# Tuning a minibinder against an mRNA interferase

The starting design was a helical minibinder of 92 residues, with its second and third helices resting against an mRNA interferase from Enterococcus faecalis. Nothing was measured: every structure and every effect on binding described here was computed.

Target sequence: MKNNEVDPKRGEIYFIDFGTLGFEGSEQGGTRPGLILQNDLGNHFSDTTMVALISKSTRKNFPTQMLLDHKKYPFIKERSTIMLEQIRTISQTRLTGKLGSLLGDEMLEVEQKLKISFGMR

Starting binder: DFLEEIKKLLKELEELYKKFEEAVENGMDEKEVEKLVKKYMALVQAFLKKVKKNSNSSNYSDEVYETLEKILKAFDAIEPLQYEIYEELKKQ

Backbone model:
């Protein structure tokens, strides 16, 4: 059943249910946080959206990755990184819970790092 | 091959920009806006796939960099037009 309470906006962070497909031998539910990158008009007209995956930060300052400071984002329990080189198109029905939103000035940094991930110098 | 692909994508984005511009200036019914948005999303997805497929290449030629820059400028030009359309839809 589609969750009609989900109305994603660009810059929001959601838990995403990837299900068990693709994790053979693992019983992990495949729930991971992600940043909504698709603009609000696209989210309005589509049953899909585009997200950047968020993972536990173990990396140095890669130019395509952006650190999430858990002091600013209390829903993040440990240092995490937005992986702007790992963009996925997913059904909006996979969005299971809104965690929060990036602040406006941090979305500007996301946009710059996206350009780097597209191959710009 | 990659250069030919992104040049074609750039041309499609430039055509789409003009249609979004017309939609902002003249109005367009919601069904026509939906078609433009779906086309744009398909082009963005195709672009991301092509860039990811080519990410293991070493250096791009100057012409590839120039074409990528034009594509990014086209995205930057289209996004505020889409925002204007979205804000108009919310007033309903």
């Amino acid at each position: 059943m589609k969750n009609n309470e989900v109305d994603p906006k660009r810059g929001e962070i959601y838990f995403i249910d990837f299900g068990t497909l693709g994790f053979e031998g693992s019983e992990q539910g495949g729930t991971r946080p992600g940043l909504i990158l698709q603009n609000d008009l696209g989210n309005h007209f589509s049953d899909t959206t585009m997200v950047a995956l968020i993972s536990k930060s173990t990396r140095k300052n890669f130019p395509t990755q952006m650190l999430l400071d858990h002091k600013k984002y209390p829903f993040i329990k440990e240092r995490s990184t937005i992986m702007l080189e790992q963009i996925r198109t997913i059904s909006q029905t996979r969005l299971t819970g809104k965690l929060g939103s990036l602040l406006g000035d941090e979305m500007l940094e996301v946009e710059q790092k996206l350009k780097i991930s597209f191959g710009m110098r | 091959d990659f250069l030919e692909e992104i040049k074609k994508l750039l041309k499609e984005l430039e055509e789409l920009y003009k249609k979004f511009e017309e939609a902002v200036e003249n109005g367009m019914d919601e069904k026509e806006v939906e078609k433009l948005v779906k086309k744009y999303m398909a082009l963005v997805q195709a672009f991301l796939k092509k860039v990811k497929k080519n990410s293991n290449s070493s250096n791009y030629s100057d012409e590839v960099y120039e074409t990528l820059e034009k594509i990014l400028k086209a995205f930057d030009a289209i996004e505020p037009l889409q925002y204007e359309i979205y804000e108009e839809l919310k007033k309903q």

Binder residues E30, V33, E34, V37, Q82, I85, Y86 and L89 gathered around target L41 and F45. Farther along, binder F47, L48, V51, L68, E69 and L72 covered the patch formed by target F118 and M120. In between, binder M41 and V44 packed against the target, and binder E79 formed a salt bridge with target R10.

Each step mutated the current lead, meaning the best design up to that point. Residues below belong to the binder unless identified as the target's.

## Step 1: Y65M and L89N

The Y65M, L89N variant was judged strongly detrimental to predicted binding. On helix 3, position 65 traded target R121 for target M120, while N89 gave up the leucine's packing on target F45. Y60 gained a hydrogen bond to the backbone of target F118, and Y86 lost touch with target D40. Removing a nonpolar partner from an aromatic ring was a plausible cost, although either mutation could have been responsible. The starting design remained the lead.

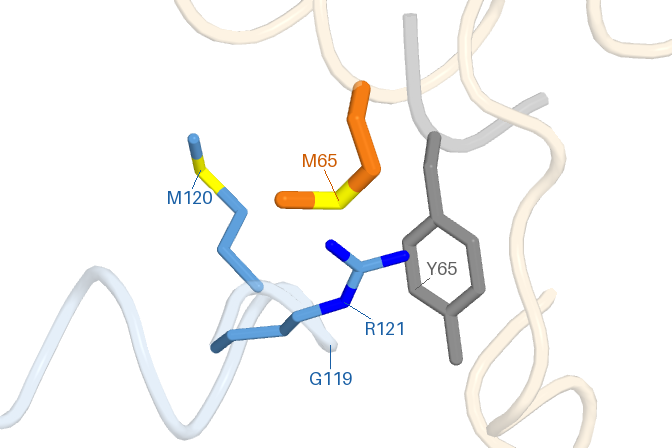
Y65M near target G119, M120 and R121, with the old side chain in gray, the new one in orange and target residues in blue. The close-ups each come from a single predicted structure, whose polar contacts are dashed; the description keeps to bonds found in a majority of the models.

## Step 2: E34A and Y86K

In the modelled complex, E34A with Y86K greatly reduced affinity, and the pair was dropped. A34 on helix 2 still touched target F45. On helix 3, Y86 had spread across target K9, D40, L41 and H44; lysine reached only target D40 and L41, forming a salt bridge with the former. That charge pair may have been a poor substitute for a broad ring, though E34A could also have contributed.

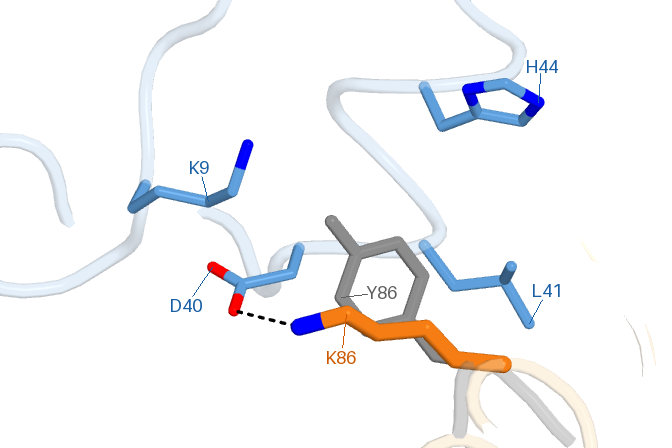
Y86K with target K9, D40, L41 and H44.

## Step 3: F47I and E79K

With F47I and E79K, predicted affinity went down, so neither was kept. I47 on helix 2 still met target F118. On helix 3, K79 lost the glutamate's salt bridge to target R10 and hydrogen bond to target N39, and placed a positive charge beside that arginine. Repulsion probably hurt, despite a new salt bridge to target E111. Packing also shifted elsewhere, with L48 leaving target I87.

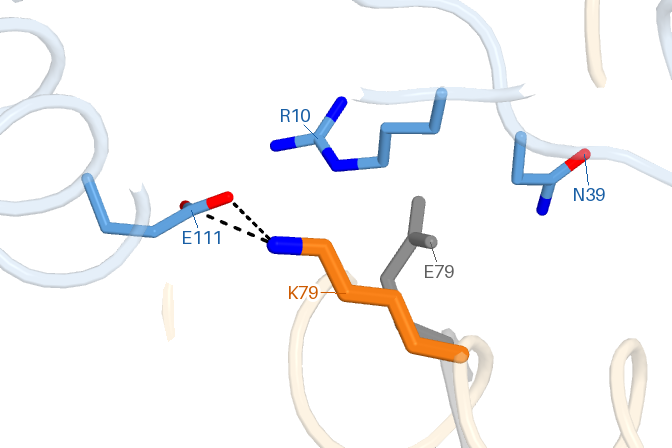
E79K with target R10, N39 and E111.

## Step 4: K38I and L89N

K38I with L89N sharply weakened predicted affinity and was rejected. Position 38 on helix 2 only grazed target F45 with either side chain. N89 again let go of that ring, while I85 lost target L41 and Y86 lost target D40. Two large losses sharing L89N suggested that the leucine helped seat this end of helix 3, although it was never mutated alone.

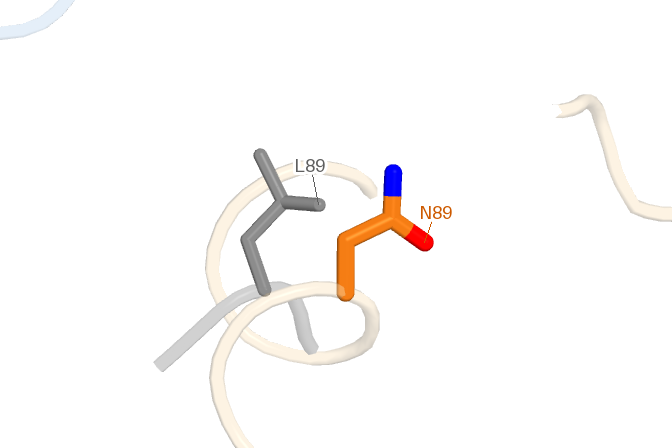
L89N, with the old binder overlaid on the new pose and no target residue near enough to draw.

## Step 5: E34K and K90M

For E34K with K90M, the computed verdict was beneficial, and this variant became the current lead. K34 on helix 2 packed against target F45, as the glutamate had. On helix 3, M90 reached target H44, where lysine had made no lasting contact. Y83 also joined in, touching target N39 and D40 and hydrogen bonding to the latter's backbone. Methionine's flexible, nonpolar chain can lie well against a histidine ring, but the gain could not be assigned to either mutation.

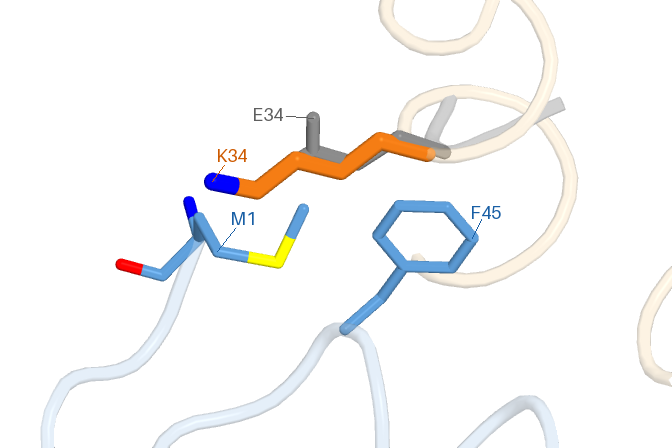
E34K with target M1 and F45.

## Step 6: M41I

M41I enhanced the modelled affinity of the complex and was carried forward with E34K and K90M. This helix 2 position kept its packing against target Q38 and G42 and lost target S46, so the contacts alone did not explain the gain. Isoleucine is shorter and less flexible than methionine, and may have settled over the target's glycine with less loss of freedom.

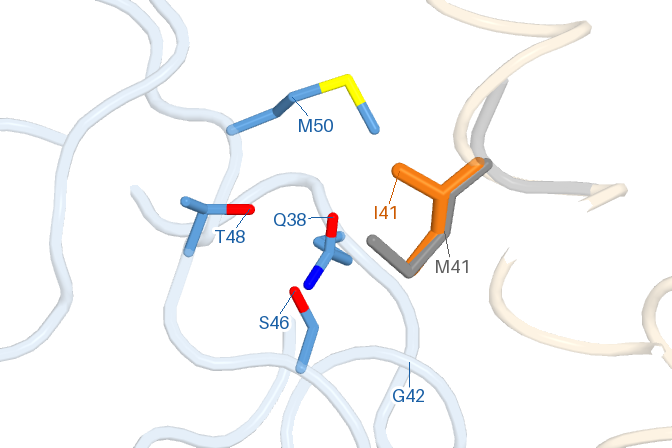
M41I with target Q38, G42, S46, T48 and M50.

## Step 7: L48A and I85V

L48A with I85V sent predicted affinity down, leaving the lead unchanged. A48 on helix 2 kept target F118 but fell short of target I87, and V85 on helix 3 no longer held target L41. Q45 gained contacts with target Q38, T48 and M50, but V33 lost target F45, L72 lost target M120, and the salt bridge from E79 to target R10 broke. Trimming both side chains appeared to loosen the fit well beyond the mutated sites.

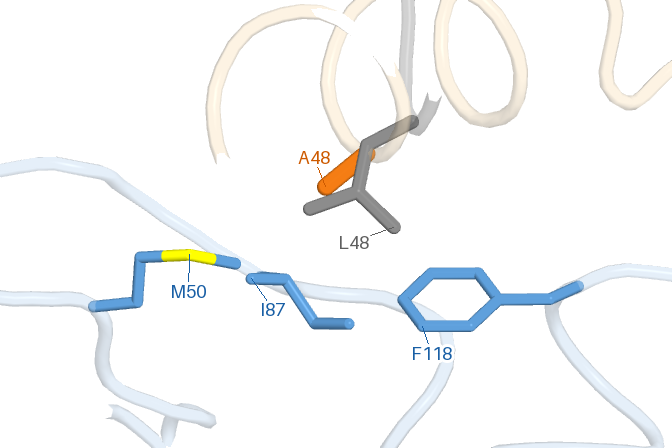
L48A with target M50, I87 and F118.

## Step 8: L72F

L72F left predicted affinity about where it was and was not adopted. From helix 3, phenylalanine touched target K115, F118 and M120, just as leucine had, and L68 picked up target G119. The site seemed to accommodate a larger hydrophobic group without rewarding it.

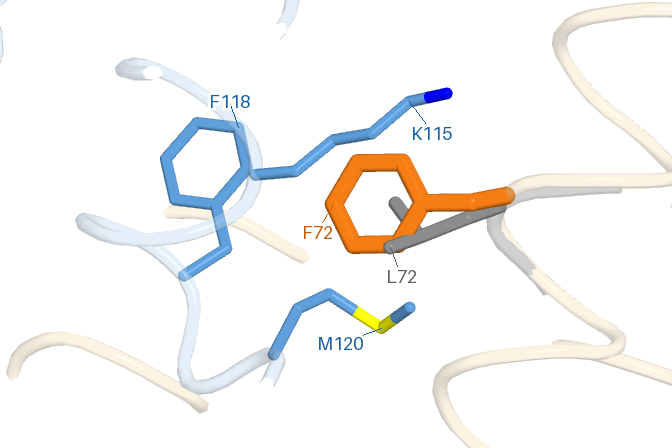
L72F with target K115, F118 and M120.

## Step 9: L48A

Assessed alone, L48A was inconsequential for predicted binding, and the lead kept its leucine. Alanine again retained target F118 and lost target I87, so the latter contact looked dispensable. This pointed to I85V, or its combination with L48A, as the source of the loss in step 7. A single mutation can thus clarify an ambiguous pair.

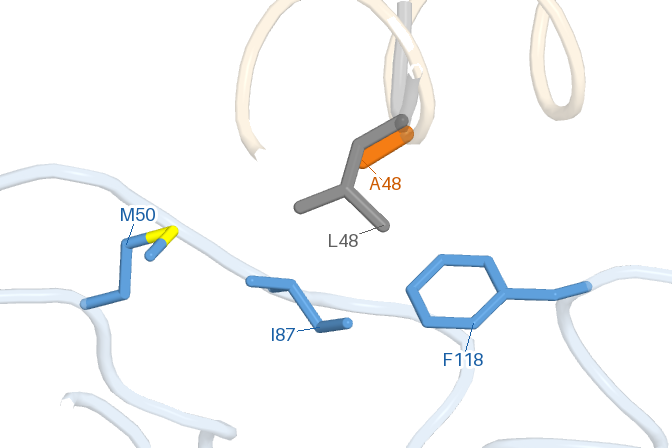
L48A on its own, with target M50, I87 and F118.

## Step 10: V33G and L48V

V33G with L48V was a strongly affinity-reducing change in the modelled complex and was discarded. Both sites lay on helix 2. V48 kept target I87 and F118 and added target M50, whereas G33 had no side chain to offer target F45. Q45 gained the same contacts as in step 7, but E79, I85 and Y86 parted from target R10, L41 and D40, respectively. Since position 48 had tolerated alanine, glycine was the likelier cause: it removes packing and tends to destabilize helices.

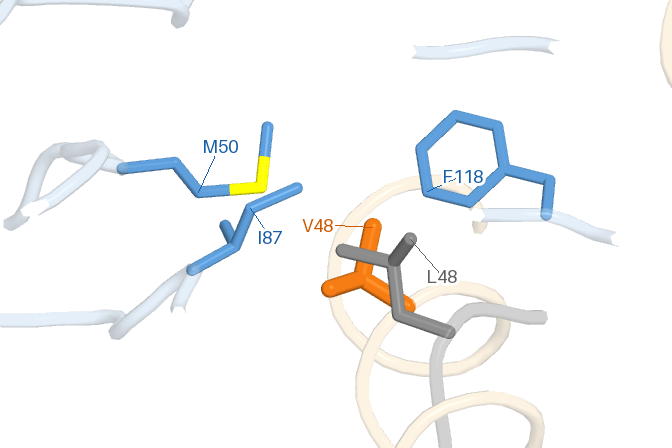
L48V with target M50, I87 and F118.

## Step 11: Q45E and L72F

With Q45E and L72F, predicted affinity stayed essentially flat, and the lead stood. E45 on helix 2 preserved the hydrogen bond to target T89 and added packing against target M50, while F72 repeated its earlier contacts. Glutamate and glutamine can both accept a hydrogen bond from threonine, which may explain the tolerance.

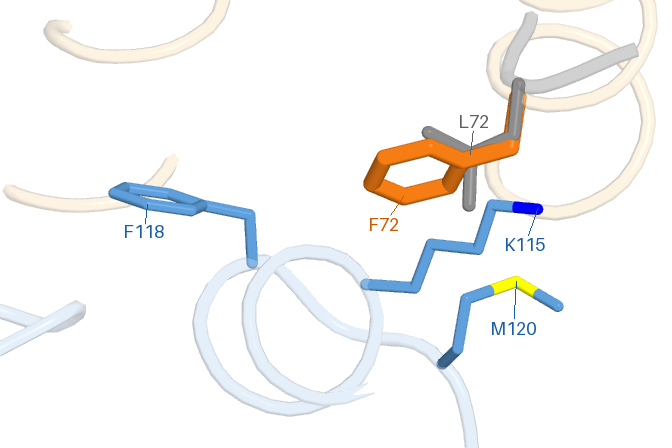
L72F in the paired variant, with target K115, F118 and M120.

## Step 12: K49A and K91A

K49A and K91A together left expected affinity much as it was, and neither was retained. Position 49 on helix 2 and position 91 on helix 3 had no persistent target contact before or after, so these charges apparently contributed little to the interface.

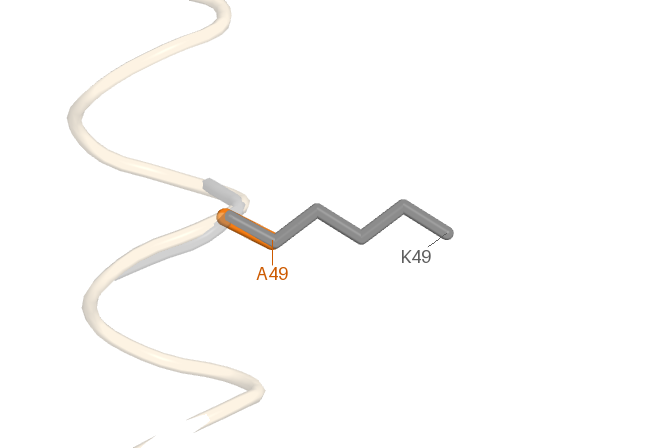
K49A, with no target residue close enough to show.

## Step 13: F20I and L48W

The F20I, L48W variant was rated highly detrimental to predicted binding and was set aside. It could not be placed reliably on the target, so its contacts were uncertain. Tryptophan may have been too bulky for the space L48 occupied beside target I87 and F118. Alternatively, F20 on helix 1, which had not engaged the target, may have supported the binder's own fold.

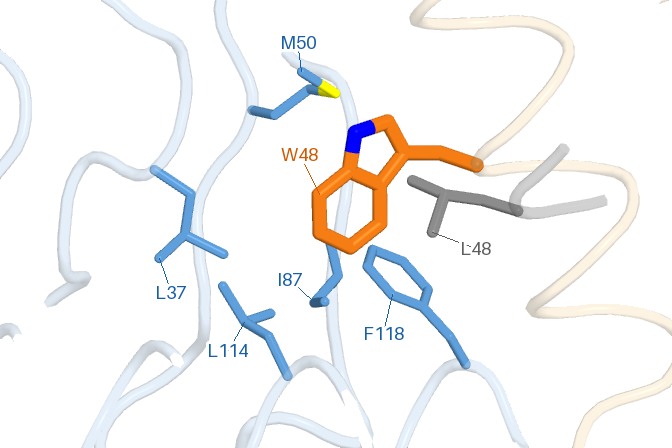
L48W with target L37, M50, I87, L114 and F118.

## Step 14: K19E

For the modelled complex, K19E was affinity-neutral and was not taken up. Neither side chain at this helix 1 position held on to the target, consistent with a charge reversal away from the interface mattering little.

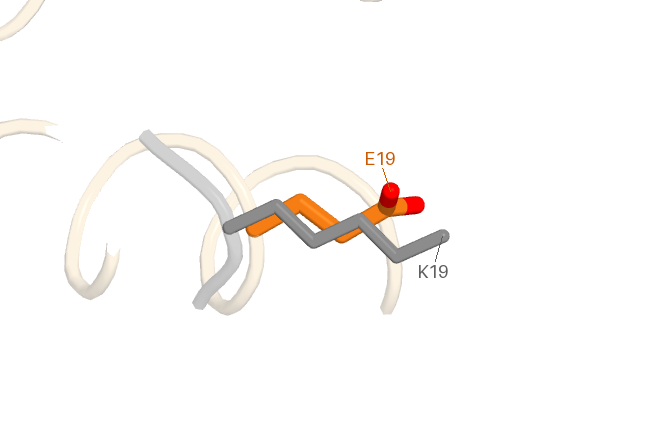
K19E, with no target residue within drawing distance.

## Step 15: Q82F

Q82F drove predicted affinity far down, so glutamine stayed. In the current lead, Q82 on helix 3 lay against target L41; phenylalanine touched both target L41 and N39. Although Y60 gained target G119, E79 lost its hydrogen bond to target N39 and Y86 slipped off target D40. The ring probably crowded a polar spot, making its own contact at its neighbors' expense.

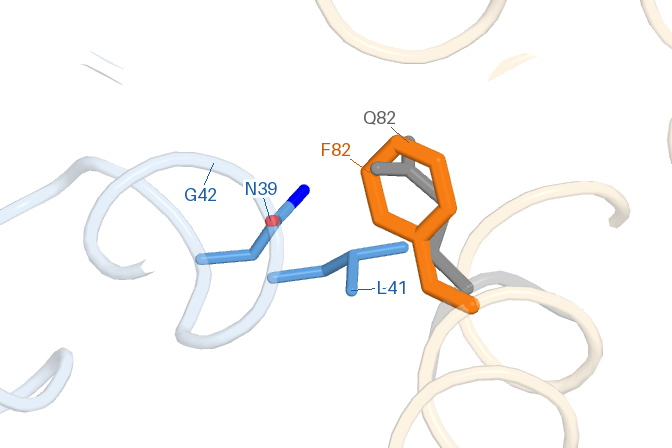
Q82F with target N39, L41 and G42.

## Step 16: Q45N and F47M

Q45N with F47M made no appreciable difference to predicted affinity and was not carried forward. On helix 2, N45 maintained the hydrogen bond to target T89 and M47 still packed against target F118, while V33 added target L41. Each replacement seemed to preserve the chemistry its site used, an amide at one and a hydrophobic group at the other.

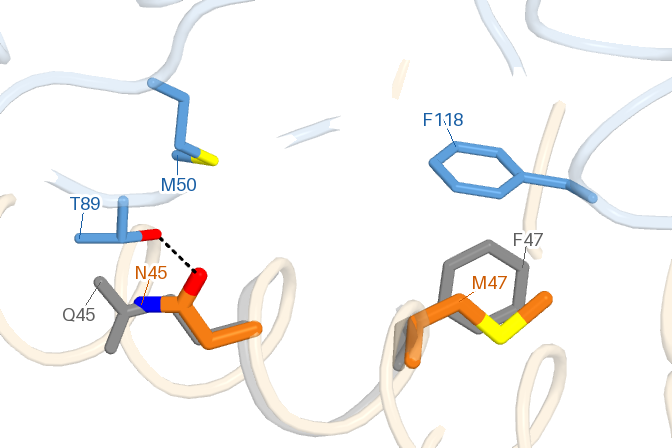
Q45N and F47M with target M50, T89 and F118.

## The resulting design: E34K, M41I and K90M

The best design was the lead established in step 6: DFLEEIKKLLKELEELYKKFEEAVENGMDEKEVKKLVKKYIALVQAFLKKVKKNSNSSNYSDEVYETLEKILKAFDAIEPLQYEIYEELMKQ

It was predicted to bind far better than the start, with a confidently modelled interface that included salt bridges from D62 to target R121 and from D76 to target K115. The M90 and Y83 contacts seen in step 5 were not steady features of this model, so they remained a tentative explanation for that gain.

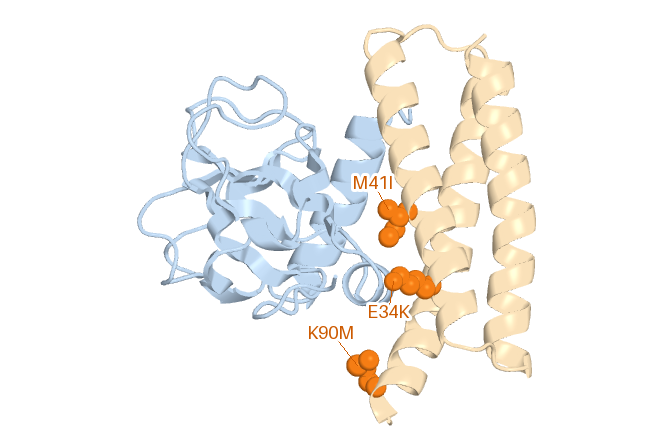
The whole final complex, with the target in pale blue, the binder in pale orange and the side chains changed by E34K, M41I and K90M as orange spheres.

## What this target wants from a binder

The predictions favored hydrophobic cover over target L41 and F45, supplied by V33, V37, I85, Y86 and L89. Every variant that shortened one of these or made it more polar fared worse, though each carried a second mutation. They also favored isoleucine over methionine at position 41, the K34 and M90 pair, an acidic residue at 79 facing target R10, and glutamine over phenylalanine at 82.

The patch around target F118 was more forgiving, accepting methionine at 47, alanine at 48 or phenylalanine at 72 without predicted gain. Position 45 tolerated different hydrogen-bonding partners for target T89. On these predictions, the changes to avoid were glycine at 33, asparagine at 89, lysine at 79 or 86, a bulky ring at 82 and, less certainly, valine at 85 or tryptophan at 48.